The target is a single-stranded DNA-binding protein from Clostridium, or possibly one domain of it. Proteins of this family coat and protect exposed DNA strands.

Target sequence: MNKVNLIGRVTKNIELSTYGEEGKYAKFFIAINEYNKNKKEKLTDFIQIVAWGNNAVFLSKYVNKGDLIGIEGKLKTKTYNRDGMKKYSTEIHINHCDLIKKVEKKIG

The site combines a short helix with a patch of beta sheet, including a strand near the end of the chain. The design facing it is a minibinder of 85 residues.

Starting design: GRSPEELRAEIRRALEEIARRHGLESRVEFGENFVFIAVREEGLETIAPLNLSEVEASQPGMRRIESAVAHLREAREARRRILRQ

Folding the sequences together gives this model.
């Protein structure tokens, strides 16, 4: 089983990218904050997220820097070469996502 | 089958009925092969995309929409505390 559920804040506006003729994707980071009681300090993890298709369109259209999003997806290992060495990074490939925000009350 | 307009109308009706059962406000926005659904409860709006083909495949009861609304409500509950900060 490979399933991840995360809640975090988007670190910058999300750009929609294209591949092939009609493929769409977005790569971005979310910040997940935690508090370290022993050191009384805030710790932040930055997790790389990849979305395709309608998820990418949704994220680019509705989600702004600082917004709180929920994601469900899978851990994927990305390998690449750097300075002649094989490197590994981990990213989350989105299956589902959502945006939650406060609604301003309309005066009237 | 059904035309794209008929499917969209059915999706809108299904979302409205499900939202009404739970006392929620709802809205929908359609794209070429996806739909954005939103529900609003207690001052929070939760928005998610759905794949139109997946929604169509879940007929006749539109179970995909029903499960999506349930998920959005859970997401709202889980994140309500965070949003107060």
């Amino acid at each position: 089983m490979n399933k991840v559920n995360l809640i975090g804040r988007v670190t910058k506006n999300i750009e929609l990218s294209t591949y092939g003729e009609e493929g769409k994707y977005a790569k971005f980071f979310i910040a997940i904050n935690e508090y370290n009681k022993n050191k009384k300090e805030k710790l932040t993890d930055f997790i790389q997220i990849v979305a395709w298709g309608n998820n990418a369109v949704f994220l680019s259209k509705y989600v702004n820097k600082g917004d709180l999003i929920g994601i469900e997806g899978k851990l994927k290992t990305k390998t690449y070469n750097r300075d002649g060495m094989k490197k590994y990074s981990t990213e989350i490939h989105i299956n589902h996502c959502d945006l939650i925000k406060k609604v301003e009350k309309k005066i009237g | 089958g059904r035309s794209p307009e008929e499917l969209r109308a059915e999706i809108r009706r299904a979302l409205e009925e499900i939202a009404r059962r739970h006392g929620l406000e709802s809205r929908v926005e359609f794209g070429e092969n996806f739909v954005f659904i939103a529900v609003r409860e207690e001052g929070l709006e939760t928005i998610a995309p759905l794949n139109l083909s997946e929604v169509e495949a879940s007929q006749p009861g539109m179970r995909r929409i029903e499960s999506a609304v349930a998920h959005l409500r859970e997401a709202r509950e889980a994140r309500r505390r965070i949003l107060r900060q």

The target's helix presents Asn54, Asn55, Val57, Phe58 and Tyr62. Its sheet supplies Ile7, Leu68 and the strand from Asn95 to Lys102, which leads into a loop at Val103. The binder lays its third strand along that target strand, sets its second strand against the target's helix, and covers the sheet with its second helix.

All the structures and outcomes here come from computer prediction, not from experiments. Each trial alters the baseline, meaning the best design so far, and is compared with it.

## Trial 1: Glu45 to Thr, Ile47 to Phe

Changing binder Glu45 to Thr and Ile47 to Phe is predicted to destabilize the complex severely. Both sit in the third strand, where their backbones hydrogen-bond to target Lys101 and Leu99, respectively, and Ile47 also rests against target Phe58. The variant has no reliable placement on the target. A bulky ring at 47 may crowd the paired strands, but the two effects cannot be separated, and both changes are dropped.

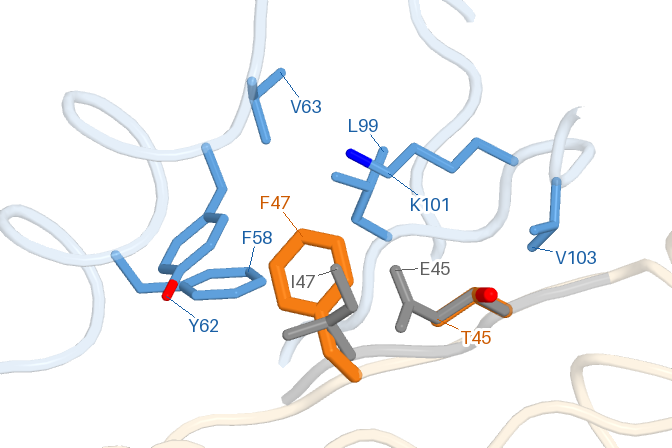
Ile47 to Phe and Glu45 to Thr, overlaid on the earlier pose near target Phe58, Leu99 and Lys101, with old side chains gray, new ones orange and target residues blue. These views use one predicted model apiece and draw its polar contacts as dashes; some don't hold up in repeat predictions, and the text doesn't count them.

## Trial 2: Glu45 to Lys

With binder Glu45 changed to Lys alone, computed binding goes down sharply. Lysine could in principle keep the backbone bond to target Lys101, yet the docking becomes uncertain. Reversing the charge beside the target's Lys101 and Lys102 may be unfavorable, though the backbone contact itself does not explain the loss. Glu45 stays.

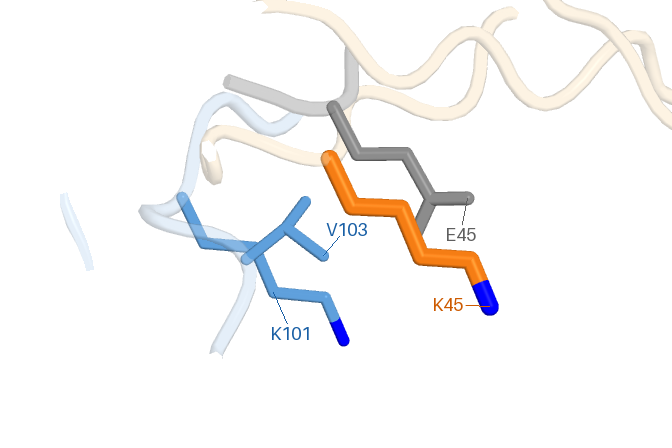
Glu45 to Lys, overlaid on the earlier pose beside target Lys101 and Val103.

## Trial 3: Gly43 to Pro, Pro49 to Glu

Binder Gly43 becomes Pro and Pro49 becomes Glu, and the predicted effect is strongly negative. Gly43, in the loop before the third strand, makes a backbone hydrogen bond with target Val103, while Pro49 nestles against target Phe58 and Cys97. No dependable binding arrangement remains. Proline restricts the backbone and glutamate brings charge to a nonpolar spot, so either could be responsible. Neither is kept.

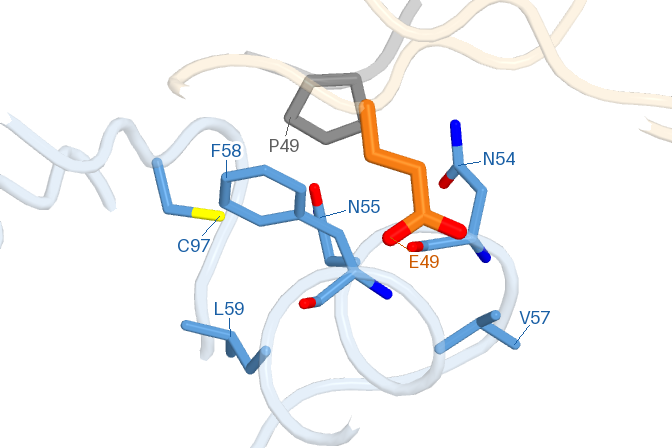
Pro49 to Glu, overlaid on the earlier pose near target Asn54, Phe58 and Cys97.

## Trial 4: Asn51 to Ser, Arg79 to Leu

The modelled interaction gets weaker when binder Asn51 becomes Ser and Arg79 becomes Leu. Asn51, in the third strand, only grazes target Asn54. Arg79, in the second helix, lies across target Ile7, Leu68 and Ile100 and forms a salt bridge with Asp98. The variant's position is uncertain. Leucine cannot make that salt bridge, which is a plausible cause, although the serine may contribute. The baseline stands.

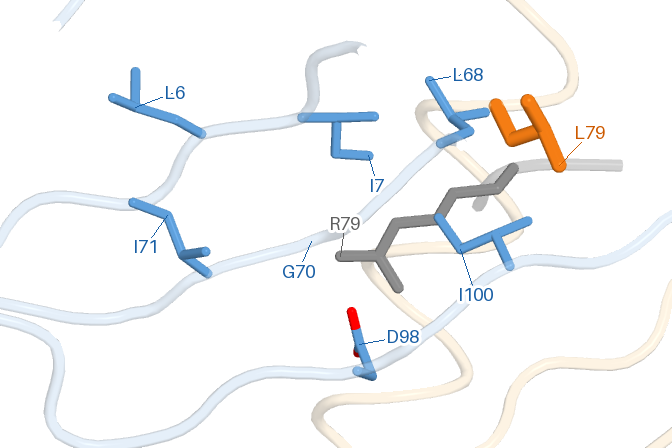
Arg79 to Leu, with target Ile7, Leu68, Asp98 and Ile100.

## Trial 5: Arg79 to Lys

Changing binder Arg79 to Lys is predicted to stabilize the complex. Lysine keeps the salt bridge to target Asp98 and the contacts with Ile7, Leu68 and Ile100, and it also reaches Ile69. Nearby, binder Arg76 now touches target Ile100. A slimmer side chain that retains the positive tip may let the helix settle more closely. This design becomes the baseline.

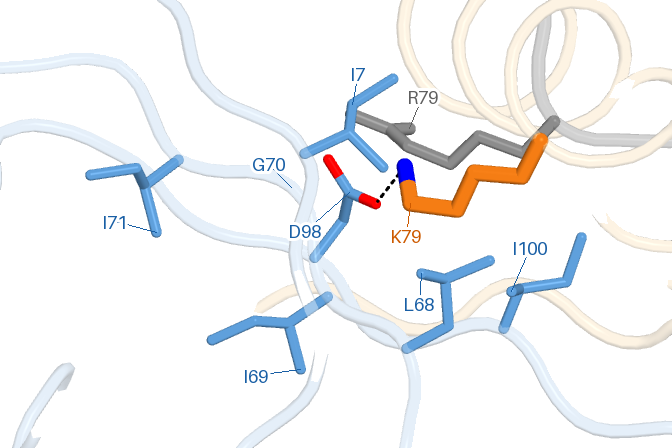
Arg79 to Lys, with target Ile7, Leu68, Ile69, Asp98 and Ile100.

## Trial 6: Pro49 to Leu

Replacing binder Pro49 with Leu is predicted to be very harmful. Proline fits against target Phe58 and Cys97, whereas the leucine variant cannot be placed with confidence. Since leucine is also nonpolar, the position seems to need proline's compact shape or its constrained backbone. Pro49 is retained.

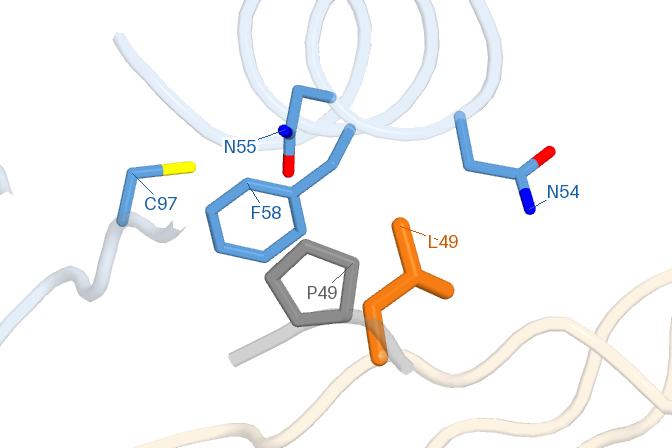
Pro49 to Leu, overlaid on the earlier pose near target Phe58 and Cys97.

## Trial 7: Glu45 to Asp, Pro49 to Glu

Computed binding goes far down with binder Glu45 changed to Asp and Pro49 to Glu. The model loses any clear docking, and with it the evidence for the backbone bond to target Lys101 and the contacts with Phe58 and Cys97. Aspartate preserves the charge but is less comfortable in strands. Removing the proline could be enough by itself, given trial 6. Both changes are discarded.

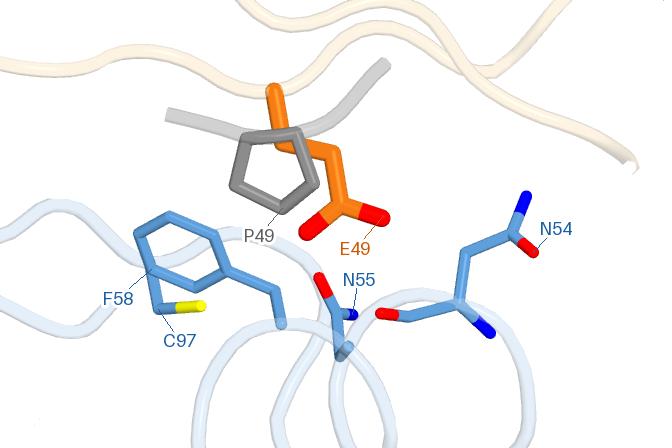
Pro49 to Glu, overlaid on the earlier pose near target Asn54, Asn55, Phe58 and Cys97.

## Trial 8: Phe36 to Leu, Asn51 to Asp

Binder Phe36 becomes Leu and Asn51 becomes Asp, and the modelled interaction gets stronger. In the second strand, leucine touches target Phe58 and Tyr62 just as phenylalanine does. In the current baseline Asn51 hydrogen-bonds to target Asn54, and aspartate keeps that bond. With the partners unchanged, the contacts do not explain the gain or assign it to either change, though they suggest that position 36 needs no aromatic ring. Both join the baseline.

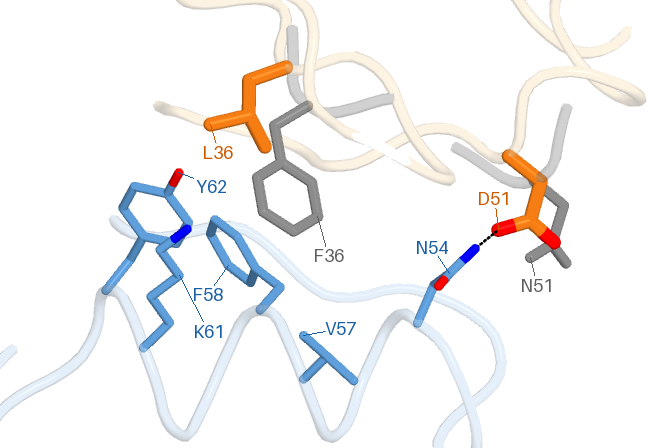
Phe36 to Leu and Asn51 to Asp, with target Asn54, Phe58 and Tyr62.

## Trial 9: Gln85 to Phe

Changing the binder's last residue, Gln85, to Phe is predicted to be harmless but brings no gain. Glutamine leans on target Tyr35, outside the main site, while phenylalanine only brushes target Lys37. A loose chain end probably contributes little either way, and Gln85 stays.

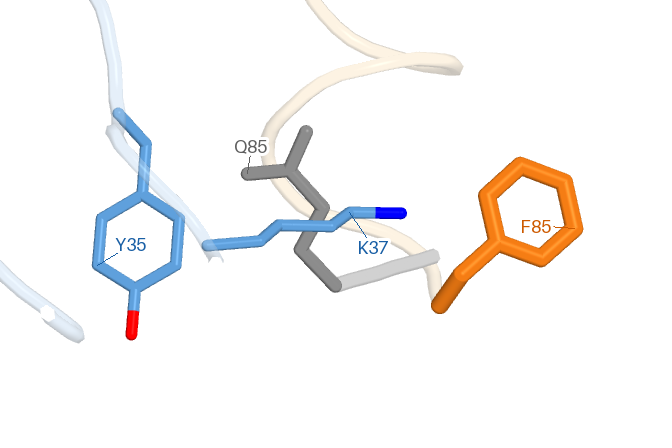
Gln85 to Phe, with target Tyr35 and Lys37.

## Trial 10: Leu44 to Gln

Swapping binder Leu44 for Gln is predicted to destabilize the complex greatly. At the start of the third strand, leucine lies against target Lys102, whose long carbon chain offers a nonpolar surface. Glutamine makes no lasting contact with the target. Losing that support may loosen the end of the strand pairing, and the change is dropped.

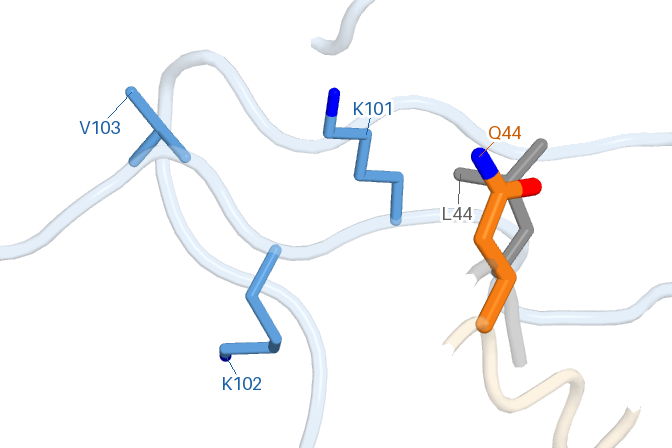
Leu44 to Gln, with target Lys101, Lys102 and Val103.

## Trial 11: Leu36 to Arg, His71 to Phe

With binder Leu36 changed to Arg and His71 to Phe, the predicted effect is strongly negative. Leu36 covers target Phe58 and Tyr62. His71, in the second helix, hydrogen-bonds to target Asn5 and Asp98 while touching Ile7, Gly70 and Ile71. The variant finds no trustworthy position. Arginine puts charge on an aromatic patch and phenylalanine cannot make histidine's hydrogen bonds, so both are suspects and neither is kept.

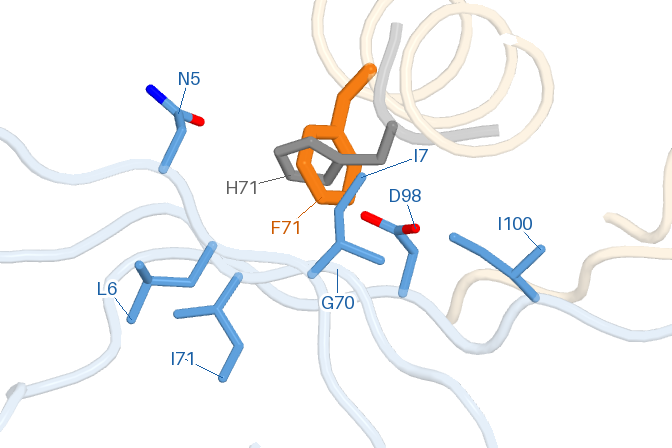
His71 to Phe, overlaid on the earlier pose near target Asn5, Ile7, Gly70 and Asp98.

## Trial 12: Gln85 to Glu

Computed binding stays about level when binder Gln85 becomes Glu. The contact with target Tyr35 disappears and nothing consistent replaces it. As in trial 9, that contact appears dispensable. The baseline is unchanged.

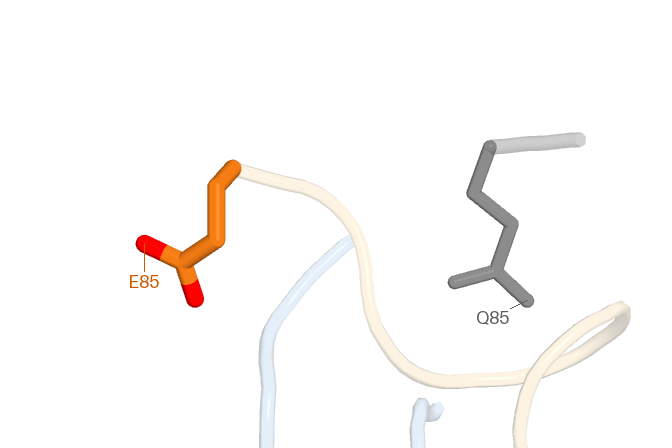
Gln85 to Glu, with the old binder overlaid on the new pose and no target residue near enough to draw.

## Trial 13: Leu44 to Ile, Arg64 to Glu

The modelled interaction gets weaker when binder Leu44 becomes Ile and Arg64 becomes Glu. Isoleucine gives up leucine's contact with target Lys102 and only skims Ile100, Lys101 and Val103. In the second helix, Arg64 rests on target His96 and hydrogen-bonds to the backbone of Cys97, while glutamate holds on to neither.

Elsewhere, binder Thr46 gains a contact with target Ile100, but binder Pro49 loses target Cys97. Both changed positions shed contacts, so either may account for the decline, and both revert.

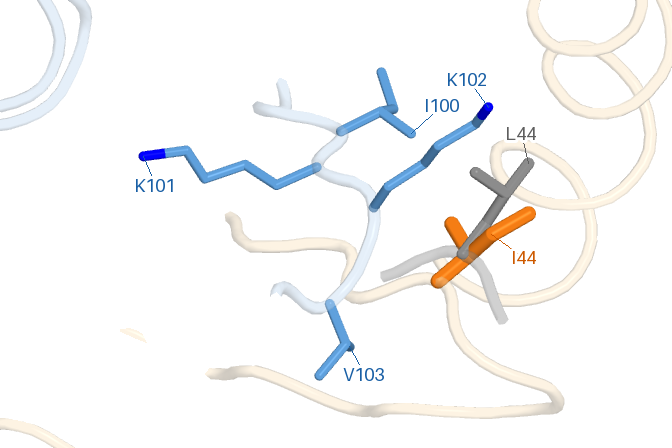
Leu44 to Ile, with target Ile100, Lys101, Lys102 and Val103.

## Trial 14: Gly43 to Glu, Glu45 to Asp

Changing binder Gly43 to Glu and Glu45 to Asp is predicted to be very harmful. The original residues make backbone bonds with target Val103 and Lys101, and the variant has no well-defined docking. Extra negative charge near the target's lysines does not rescue it, perhaps because backbone shape matters more here. The individual effects are unresolved, and the pair is dropped.

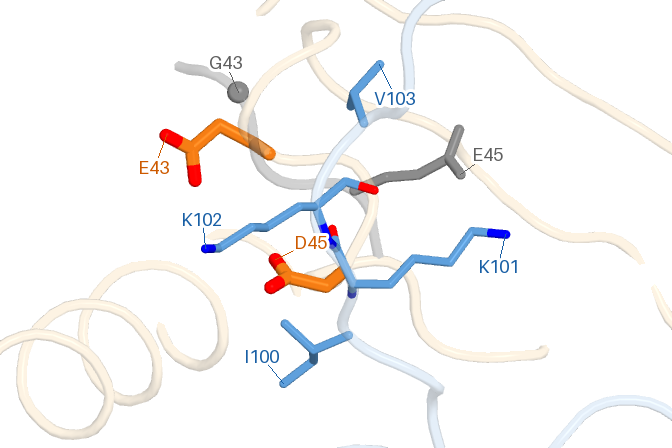
Glu45 to Asp and Gly43 to Glu, overlaid on the earlier pose beside target Ile100 through Val103.

## Trial 15: Val35 to Ala, Ala75 to Val

Binder Val35 becomes Ala and Ala75 becomes Val, and computed binding goes up. Position 35, in the second strand, has no consistent target contact in either form. In the second helix, Ala75 reaches only target Ile100, whereas valine also meets Ile7 and Leu68. Binder Arg64 gains a hydrogen bond to target Asn55, and binder Ser67 now touches target His96.

Fuller coverage of the nonpolar patch is a likely explanation, although an indirect effect from position 35 cannot be excluded. Both changes enter the baseline.

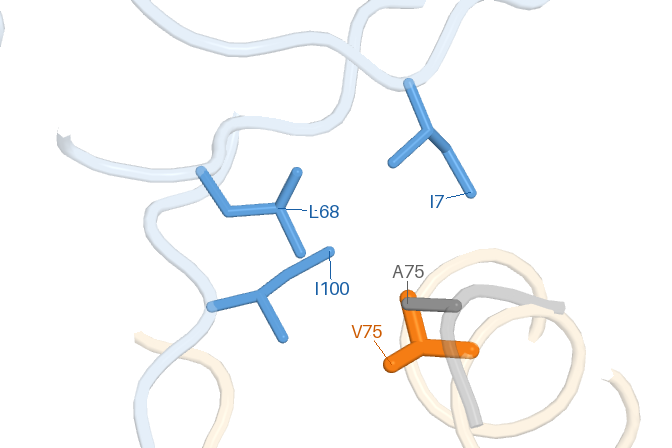
Ala75 to Val, with target Ile7, Leu68 and Ile100.

## Trial 16: Gly43 to Gln

Changing binder Gly43 to Gln alone is predicted to destabilize the complex severely. Glycine's backbone bonds to target Val103, but with glutamine the binder's placement becomes unreliable. Every variant replacing this glycine fares badly, which suggests the loop needs a backbone shape that other residues adopt poorly. Gly43 stays.

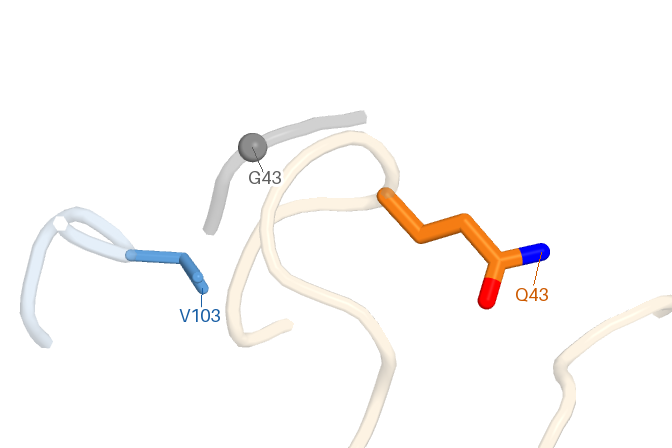
Gly43 to Gln, overlaid on the earlier pose beside target Val103.

## The final design

The best design comes from trial 15 and carries five changes: Val35 to Ala, Phe36 to Leu, Asn51 to Asp, Ala75 to Val and Arg79 to Lys. Its predicted binding is much stronger than the starting design's, and its interface is modelled with confidence.

Final design: GRSPEELRAEIRRALEEIARRHGLESRVEFGENFALIAVREEGLETIAPLDLSEVEASQPGMRRIESAVAHLREVREAKRRILRQ

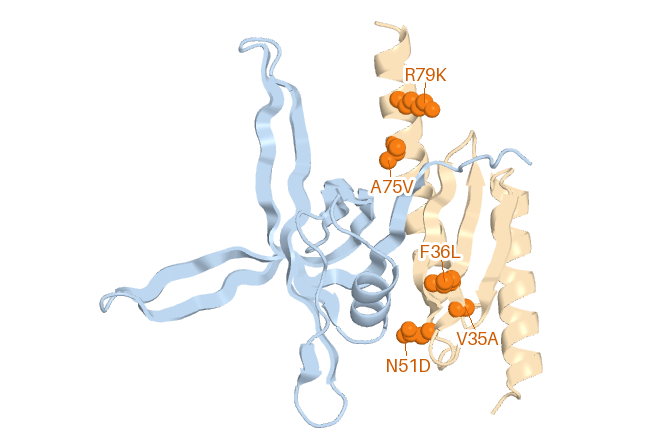
The whole final complex, with the target pale blue, the binder pale orange and side chains that differ from the start shown as orange spheres.

## What this target wants

The predictions favor a binder strand that pairs backbone to backbone with target Leu99, Lys101 and Val103. This stretch is sensitive: single changes support keeping binder Gly43, Leu44, Glu45 and Pro49. Binder Ile47, which touches target Phe58 and Leu99, also looks worth keeping, though it is only changed as part of a pair.

Against the target's helix, the predictions favor nonpolar side chains at binder positions 34 and 36 to cover Phe58 and Tyr62, with a hydrogen-bonding partner such as Asp51 for target Asn54.

Over the sheet, they favor a modest nonpolar residue such as binder Val75 on target Ile7, Leu68 and Ile100. Polar partners complete this face, with binder His71 bonding to target Asn5 and Asp98, and binder Arg64 reaching target Asn55 and His96. Lysine is preferred to arginine at binder position 79, although it is not among the final model's main contacts. Binder position 85 appears to matter little.

The predictions argue against replacing the binder's Gly43 or Pro49, putting a polar residue at 44, or reversing the charge at 45. On the weaker evidence of paired changes, they also discourage a charge at 36, a ring at 47, an acid at 64, and purely nonpolar side chains at 71 or 79.